Mutational analysis of a nanobody designed against a DjlA domain protein

The target is a co-chaperone DjlA N-terminal domain-containing protein from Sulfurovum sp. FS08-3, possibly a single domain of it.

Target sequence: MEQKIKKSVATILAHIIKVDKRDVAKETPLFCRLMDQDFGCDKGEAEQFLNAIMDEDYDIEEHAALVREALKDDKYTKYKVLDQLNQIICSDAINDKDYEEFLRIREILFPDDQLYCN

Starting nanobody: QVQLQESGGGLVMTGGSLRLSCAVSGRTLRIAAYAWFRQAPGKEREFVSGMNLLYLIPYSADSVKDRFTISRDKTKNTVYLQMNSLKPEDTAVYYCAARRPNPSRGVSEESDYDYWGQGTQVTVSS

Predicted complex (target, then binder):
């Protein structure tokens, strides 16, 4: 369970790095810190996820849906995923498509616009 | 490159209501938050209410939380502040502000805001 969700969270966070063709080495320290900080993914494991994601085809909507289902009762963790995605977007030059992808992922994670309400 | 223009201020009795409007023009493509701030004479400008557009989270200062509501009309490119149950201590110049994306989820930090309106006076009389 936790390993499967870690891969899907890693894919969501790496998505911007991939679609913007960012320098992976430049983004790796932040990516690994965020994965360790909130998802208990050590640096070695996080680097393996990132490198694998850069070389694979994946369906971003499928990964977002897996995270939505795994975290259906944990809005705070779903917000942390979005917050981490925004931190990655802002760590380098921002492309207009970055926030289009952010909104696409957000709509899957929160399909009824039931955002943070505490 | 973004211009904000407040309107709807004026004189109102204690217990009354006002709706402030903020017309937004220019390049709004990358605006990530809007907020209202206010400044009473001789006081520092303070956060009133804001909305983070990336997370669709409205937030209001504790002193106005049950009385003031921020909202946005995307089709009119306008931000609103609905103020109910007004008190004399709400008397201030109210400013609309807009912020570009940054890593913070929060909306209450004045220093994060890049664009400011000229302000509109709200006066609440006894």
């Amino acid at each position: 369970m936790e390993q499967k969700i870690k891969k899907s969270v890693a894919t969501i966070l790496a998505h911007i790095i991939k679609v913007d063709k960012r320098d992976v080495a430049k983004e790796t320290p932040l990516f690994c810190r965020l994965m360790d900080q909130d998802f208990g993914c050590d640096k070695g494991e996080a680097e393996q996820f990132l490198n694998a994601i850069m070389d694979e085809d994946y369906d971003i909507e499928e990964h977002a849906a897996l995270v939505r289902e795994a975290l259906k009762d944990d809005k705070y963790t779903k917000y942390k995923v979005l917050d981490q995605l925004n931190q990655i977007i802002c760590s380098d030059a921002i492309n207009d498509k970055d926030y289009e992808e952010f909104l696409r992922i957000r709509e899957i994670l929160f399909p009824d616009d039931q955002l943070y309400c505490n | 490159q973004v211009q904000l223009q407040e309107s709807g201020g004026g004189l109102v009795m204690t217990g009354g209501s006002l709706r402030l409007s903020c017309a937004v023009s220019g390049r709004t493509l990358r605006i990530a938050a809007y907020a209202w701030f206010r400044q009473a004479p001789g006081k520092e400008r303070e956060f009133v209410s804001g909305m983070n557009l990336l997370y669709l989270i409205p937030y209001s200062a504790d002193s106005v939380k049950d009385r003031f509501t921020i909202s946005r009309d995307k089709t009119k490119n306008t931000v609103y502040l609905q103020m109910n149950s007004l008190k004399p201590e709400d008397t201030a110049v109210y400013y609309c502000a807009a912020r570009r994306p940054n890593p913070s989820r929060g909306v209450s930090e004045e220093s994060d805001y890049d664009y400011w309106g000229q302000g509109t006076q709200v006066t609440v009389s006894s």

The site spans a mostly helical surface of the target, from Y79 to E107, and its C-terminal tail. Numbering is sequential along each chain. Initially, binder R30 in CDR1 pairs with target D96, CDR2 lies against target Y79, L82, Y99, F102, R106 and L115, and CDR3 reaches target N86, C90 and Y99. All structures and changes in binding are computed, not measured.

Step 1, Y55I+R105Y, ranks worse than the start, which remains the working design. Binder Y55 had rested against target Y79, L82 and F102, while R105 only grazed the surface. The variant cannot be placed reliably, so its contacts are unknown.

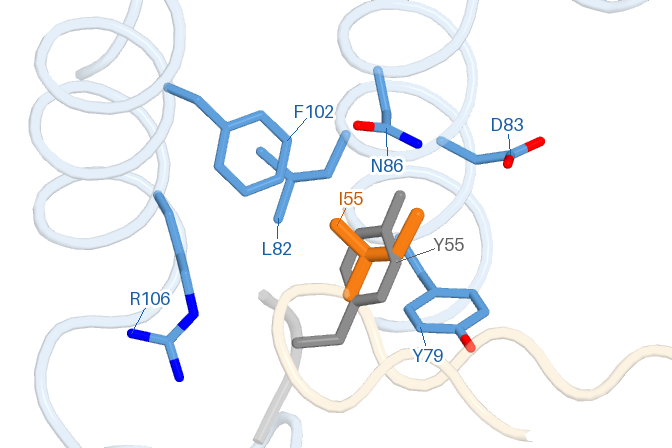
Y55I near target Y79, L82 and F102, with the old side chain gray, the new one orange and target residues blue. Here and below, any dashes link polar atoms that lie close in one sampled model; a bond that most other predictions lack is treated as absent in the text.

In step 2, L29I+L56M+P101L reduces predicted binding. Binder L56 had touched target R106 and L115, and binder P101 target Y99. No dependable pose emerges, and the mutations' effects cannot be separated.

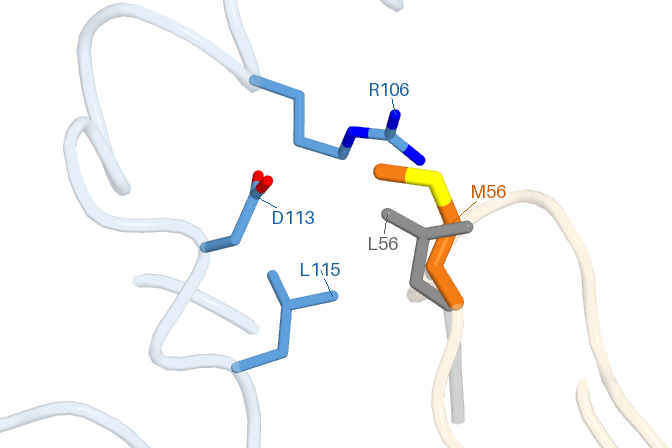
L56M overlaid on the earlier pose, with target R106, D113 and L115.

Step 3, Y55W alone, is expected to hurt. The pose becomes uncertain, perhaps because the larger indole fits poorly among target Y79, L82 and F102.

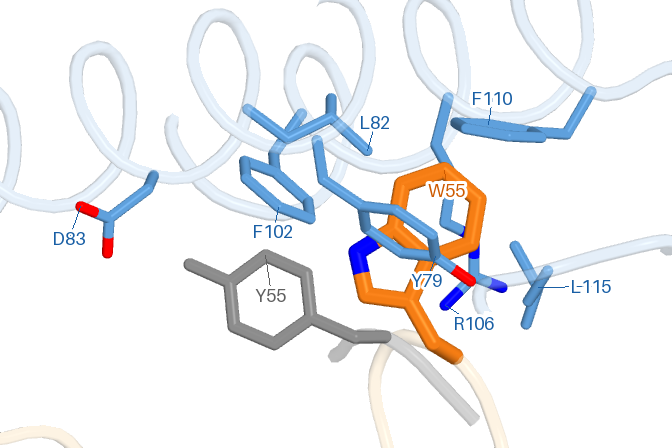
Y55W overlaid on the earlier pose, with target Y79, L82 and F102.

Step 4, I57M+P58L, ranks better and becomes the working design. Binder M57 settles against target Y79 and Y116, which isoleucine only brushed. Where proline made no lasting contact, L58 meets target L115 and C117 and forms backbone hydrogen bonds with target Y116 and N118. Binder L56 also bonds to the backbone of target Y116. Proline lacks an amide hydrogen, so replacing it plausibly lets CDR2 pair with the tail like a strand.

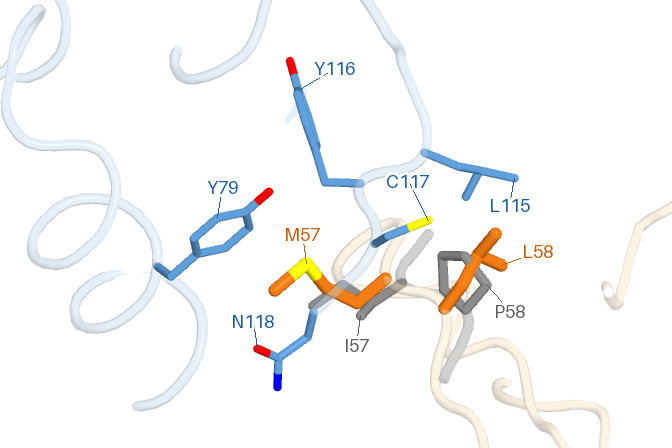
I57M+P58L with target Y79 and L115 through N118.

In step 5, Y55L improves predicted binding and is kept. Tyrosine had contacted target Y79, L82, D83 and F102, whereas leucine retains only L82, and binder L58 loses target C117. These contacts do not explain the gain.

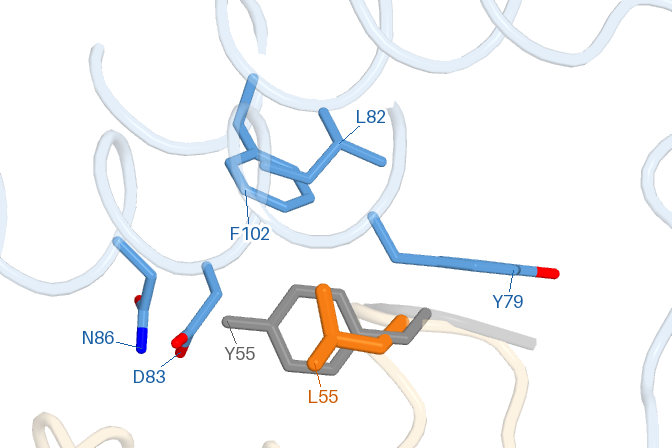
Y55L with target Y79, L82, D83 and F102.

Step 6, L54F+M57L+Y59W, leaves predicted binding essentially unchanged and is not kept. Each side chain retains its packing partners. Position 54 loses a backbone hydrogen bond to target R106, possibly offsetting new packing elsewhere.

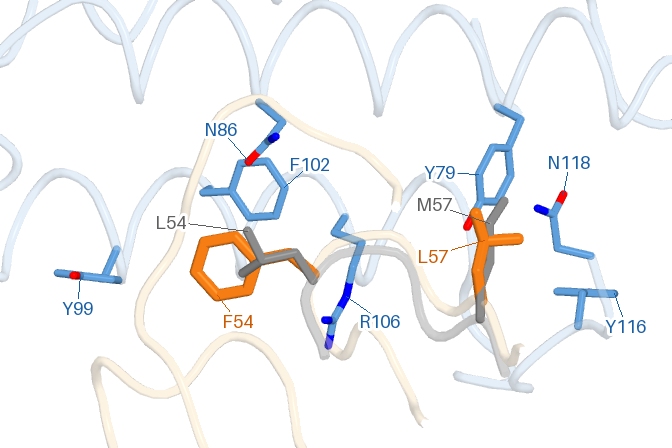
L54F+M57L with target Y79, Y99, F102 and R106.

Step 7, M57L+Y59W+G106D, has a positive predicted effect and is carried forward. Binder L57 adds target Y116 and N118 to its contact with Y79, W59 stays against target N118, and binder K74 gains a salt bridge to target D113. Binder D106, like the glycine before it, has no stable partner, and no single mutation can be credited.

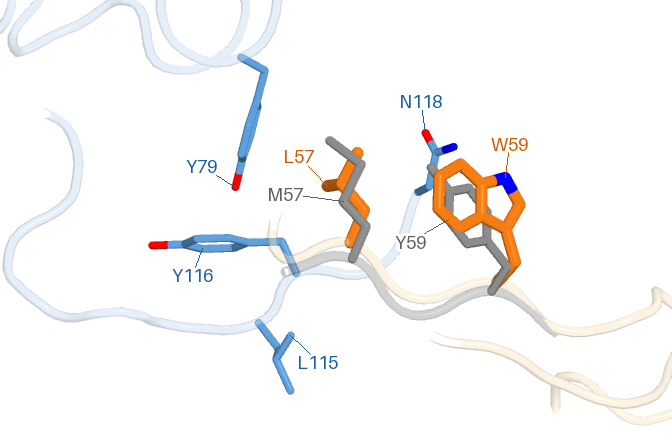
M57L+Y59W with target Y79, Y116 and N118.

Step 8, L56A+L57I+W59F, ranks far worse. Binder L56 had lain along target R106 and D113 through L115. Alanine touches only target Y79 and L115 and loses the backbone bond to Y116, while binder I57 and F59 largely disengage. The grip on the tail appears to loosen.

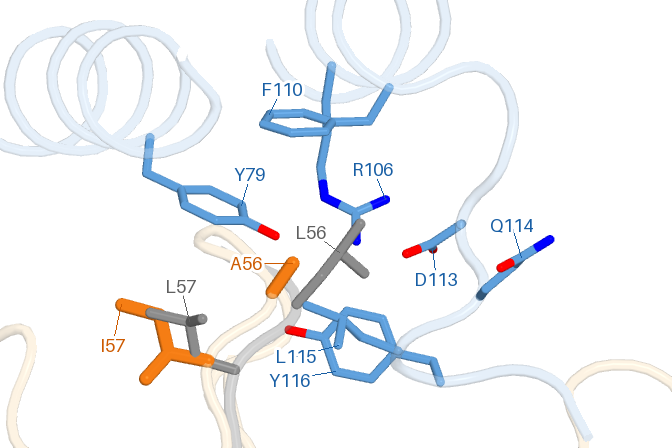
L56A+L57I with target Y79, R106, L115 and Y116.

With L56T+L57Q+P101L in step 9, predicted binding is greatly reduced. Polar residues replace the leucines facing target Y79 and the tail, which may cost hydrophobic packing, but there is no trustworthy pose to confirm this.

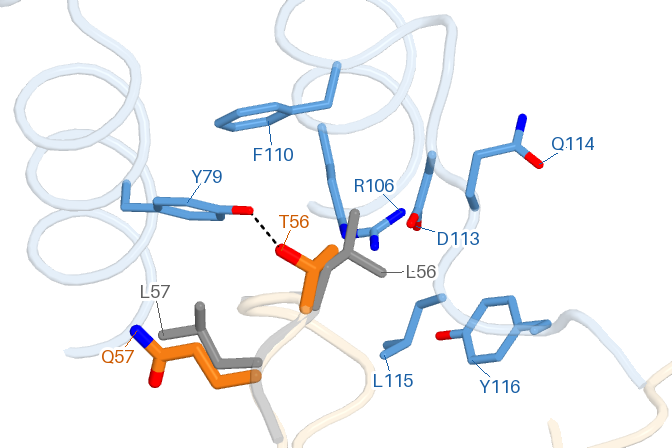
L56T+L57Q with target Y79, R106, L115 and Y116.

Step 10, L56F+L58P+R105K, is expected to hurt severely. The binder's placement is unresolved, although restoring proline at 58 could disrupt backbone pairing with target Y116 and N118.

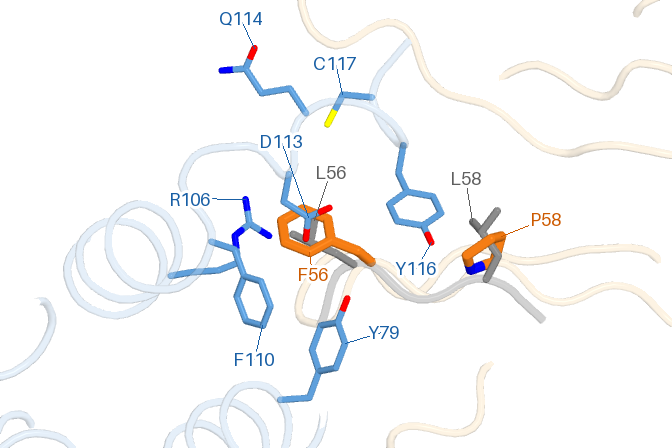
L56F+L58P with target R106, Y116 and C117.

For step 11, R30S+L56D+W59N, the predicted effect is strongly negative. Binder S30 loses arginine's salt bridge to target D96 and its hydrogen bond to target I94. Binder D56 trades its former contacts for target Y79, and N59 releases target N118. The pose shifts, as might follow from weakening both ends of the interface.

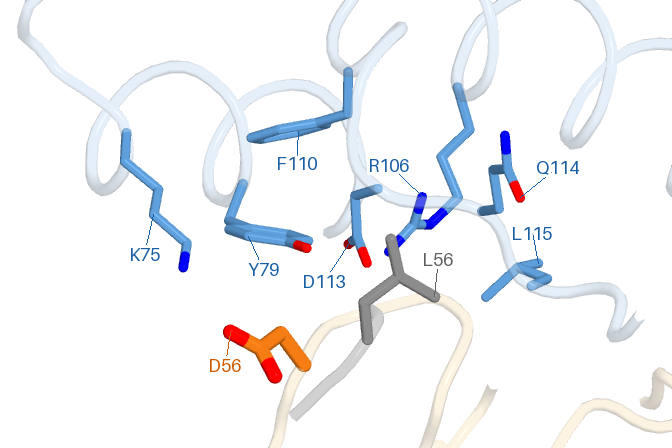
L56D with target Y79, R106, D113 and L115.

Step 12, L56K+N102Q, ranks worse. Binder Q102 preserves the backbone hydrogen bond to target N86. Binder K56 keeps its bond to target Y116 and adds one to target D112, but loses packing on D113 and Q114. Its charge sits near target R106 without a salt bridge, so repulsion may contribute.

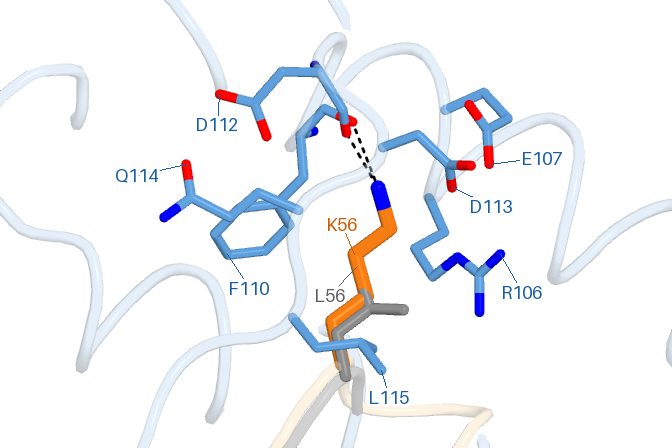
L56K with target R106, E107, D112 and D113.

In step 13, L56G+W59F sharply reduces predicted binding. Glycine only skims the surface that leucine covered, F59 loses target N118, and the binder's intervening leucines lose target Y116 and L115. As in step 8, smaller side chains seem to support the tail poorly.

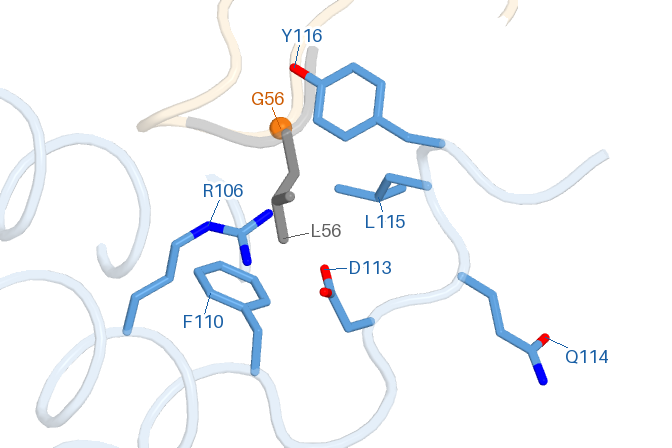
L56G with target R106, L115 and Y116.

Step 14, L29E+L55D+L56Q, ranks much worse. Binder L29 had touched target D96, and binder L55 target L82 and D83. The new carboxylates could be repelled by those aspartates, though the variant has no reliable pose.

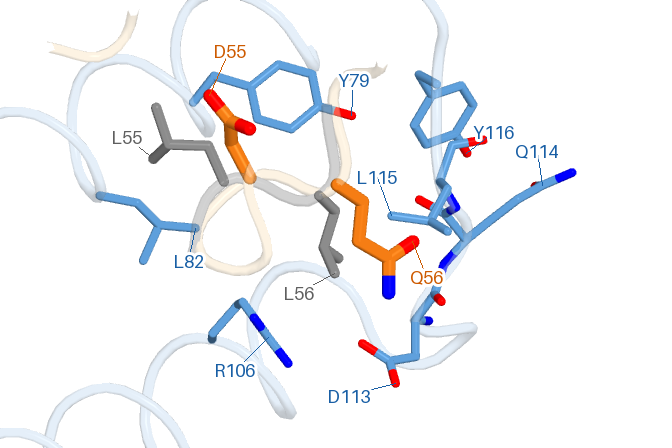
L55D+L56Q overlaid on the earlier pose, with target Y79, L82, R106 and L115.

Step 15, L54F+L55Y+L56K, is expected to help and becomes the working design. Binder F54 reaches target L103 as well as Y99 and F102. The restored Y55 extends from target L82 and D83 to Y79, N86 and F102, and hydrogen bonds to L82, D83 and R106. Binder K56 now forms salt bridges with target E107 and D113, which may explain the contrast with step 12. Binder R105 gains a salt bridge to target D83, while binder K74 and L53 lose their links to target D113 and R106, respectively. Since tyrosine trailed leucine in step 5, the benefit probably depends on context.

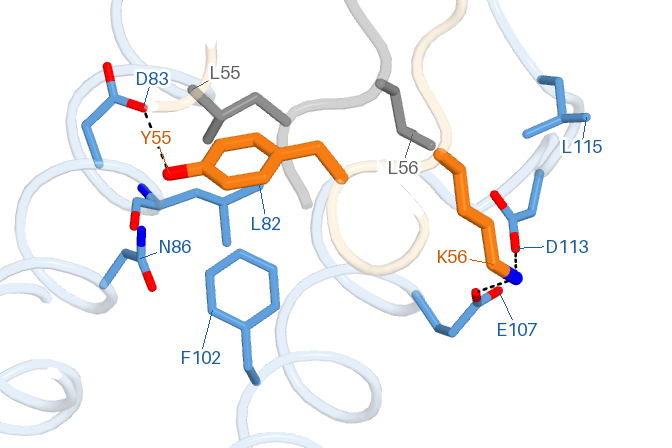
L55Y+L56K with target L82, D83, F102, E107 and D113.

Step 16, S104A, has a large negative predicted effect. Both residues make only glancing contact with target N86, and binder Y55 loses its packing there. So small a change does not account for the outcome, although the serine hydroxyl might help shape CDR3.

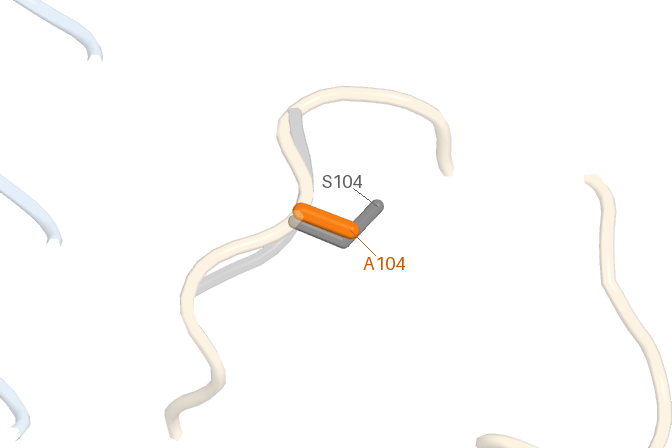
S104A, with no target residue close enough to draw.

In step 17, L57Y+L58S+R105V ranks far worse. Binder L57 had contacted target Y79 and Y116, L58 had covered target L115 and C117, and R105 had paired with target D83. Lost packing and charge pairing are plausible causes, but the new pose is too uncertain to tell.

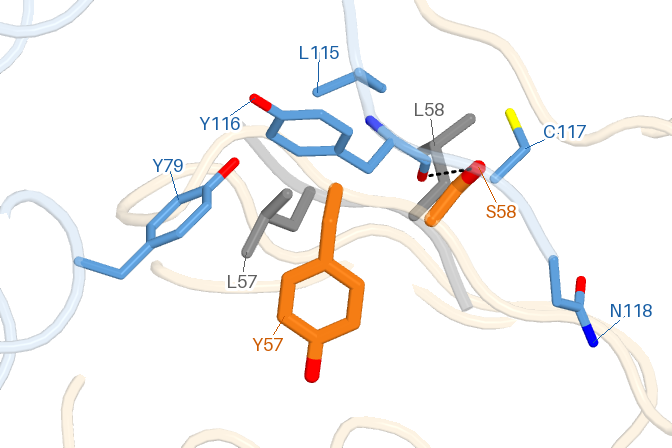
L57Y+L58S with target Y79 and L115 through N118.

The best design overall is that of step 15, which differs from the start by L54F+L56K+I57L+P58L+Y59W+G106D. It ranks far better than the start, and its interface is predicted with confidence.

Final nanobody: QVQLQESGGGLVMTGGSLRLSCAVSGRTLRIAAYAWFRQAPGKEREFVSGMNLFYKLLWSADSVKDRFTISRDKTKNTVYLQMNSLKPEDTAVYYCAARRPNPSRDVSEESDYDYWGQGTQVTVSS

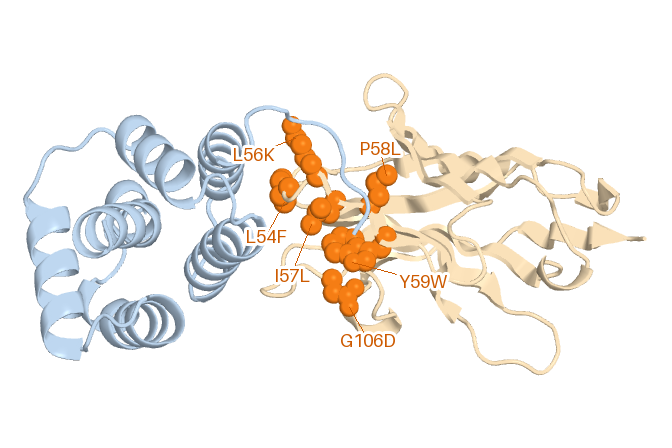
The final complex, with the target pale blue, the binder pale orange and side chains that differ from the start as orange spheres.

The predictions favor an interface carried by CDR2. Against the target's helices, they favor a hydrophobic residue at binder position 54 and, depending on context, tyrosine or leucine at 55. Position 56 suits leucine, or lysine when it can reach target E107 and D113. Leucines at 57 and 58 and tryptophan at 59 line the tail, with backbone pairing to target Y116 and N118. At the flanks, binder R30 and R105 meet target D96 and D83, and binder P101, N102 and P103 contact the helices. The predictions argue against tryptophan at 55 and alanine at 104. With less certainty, because these mutations came in combination, they also disfavor small residues at 56, proline or serine at 58, phenylalanine or asparagine at 59, and acidic residues facing the target's aspartates.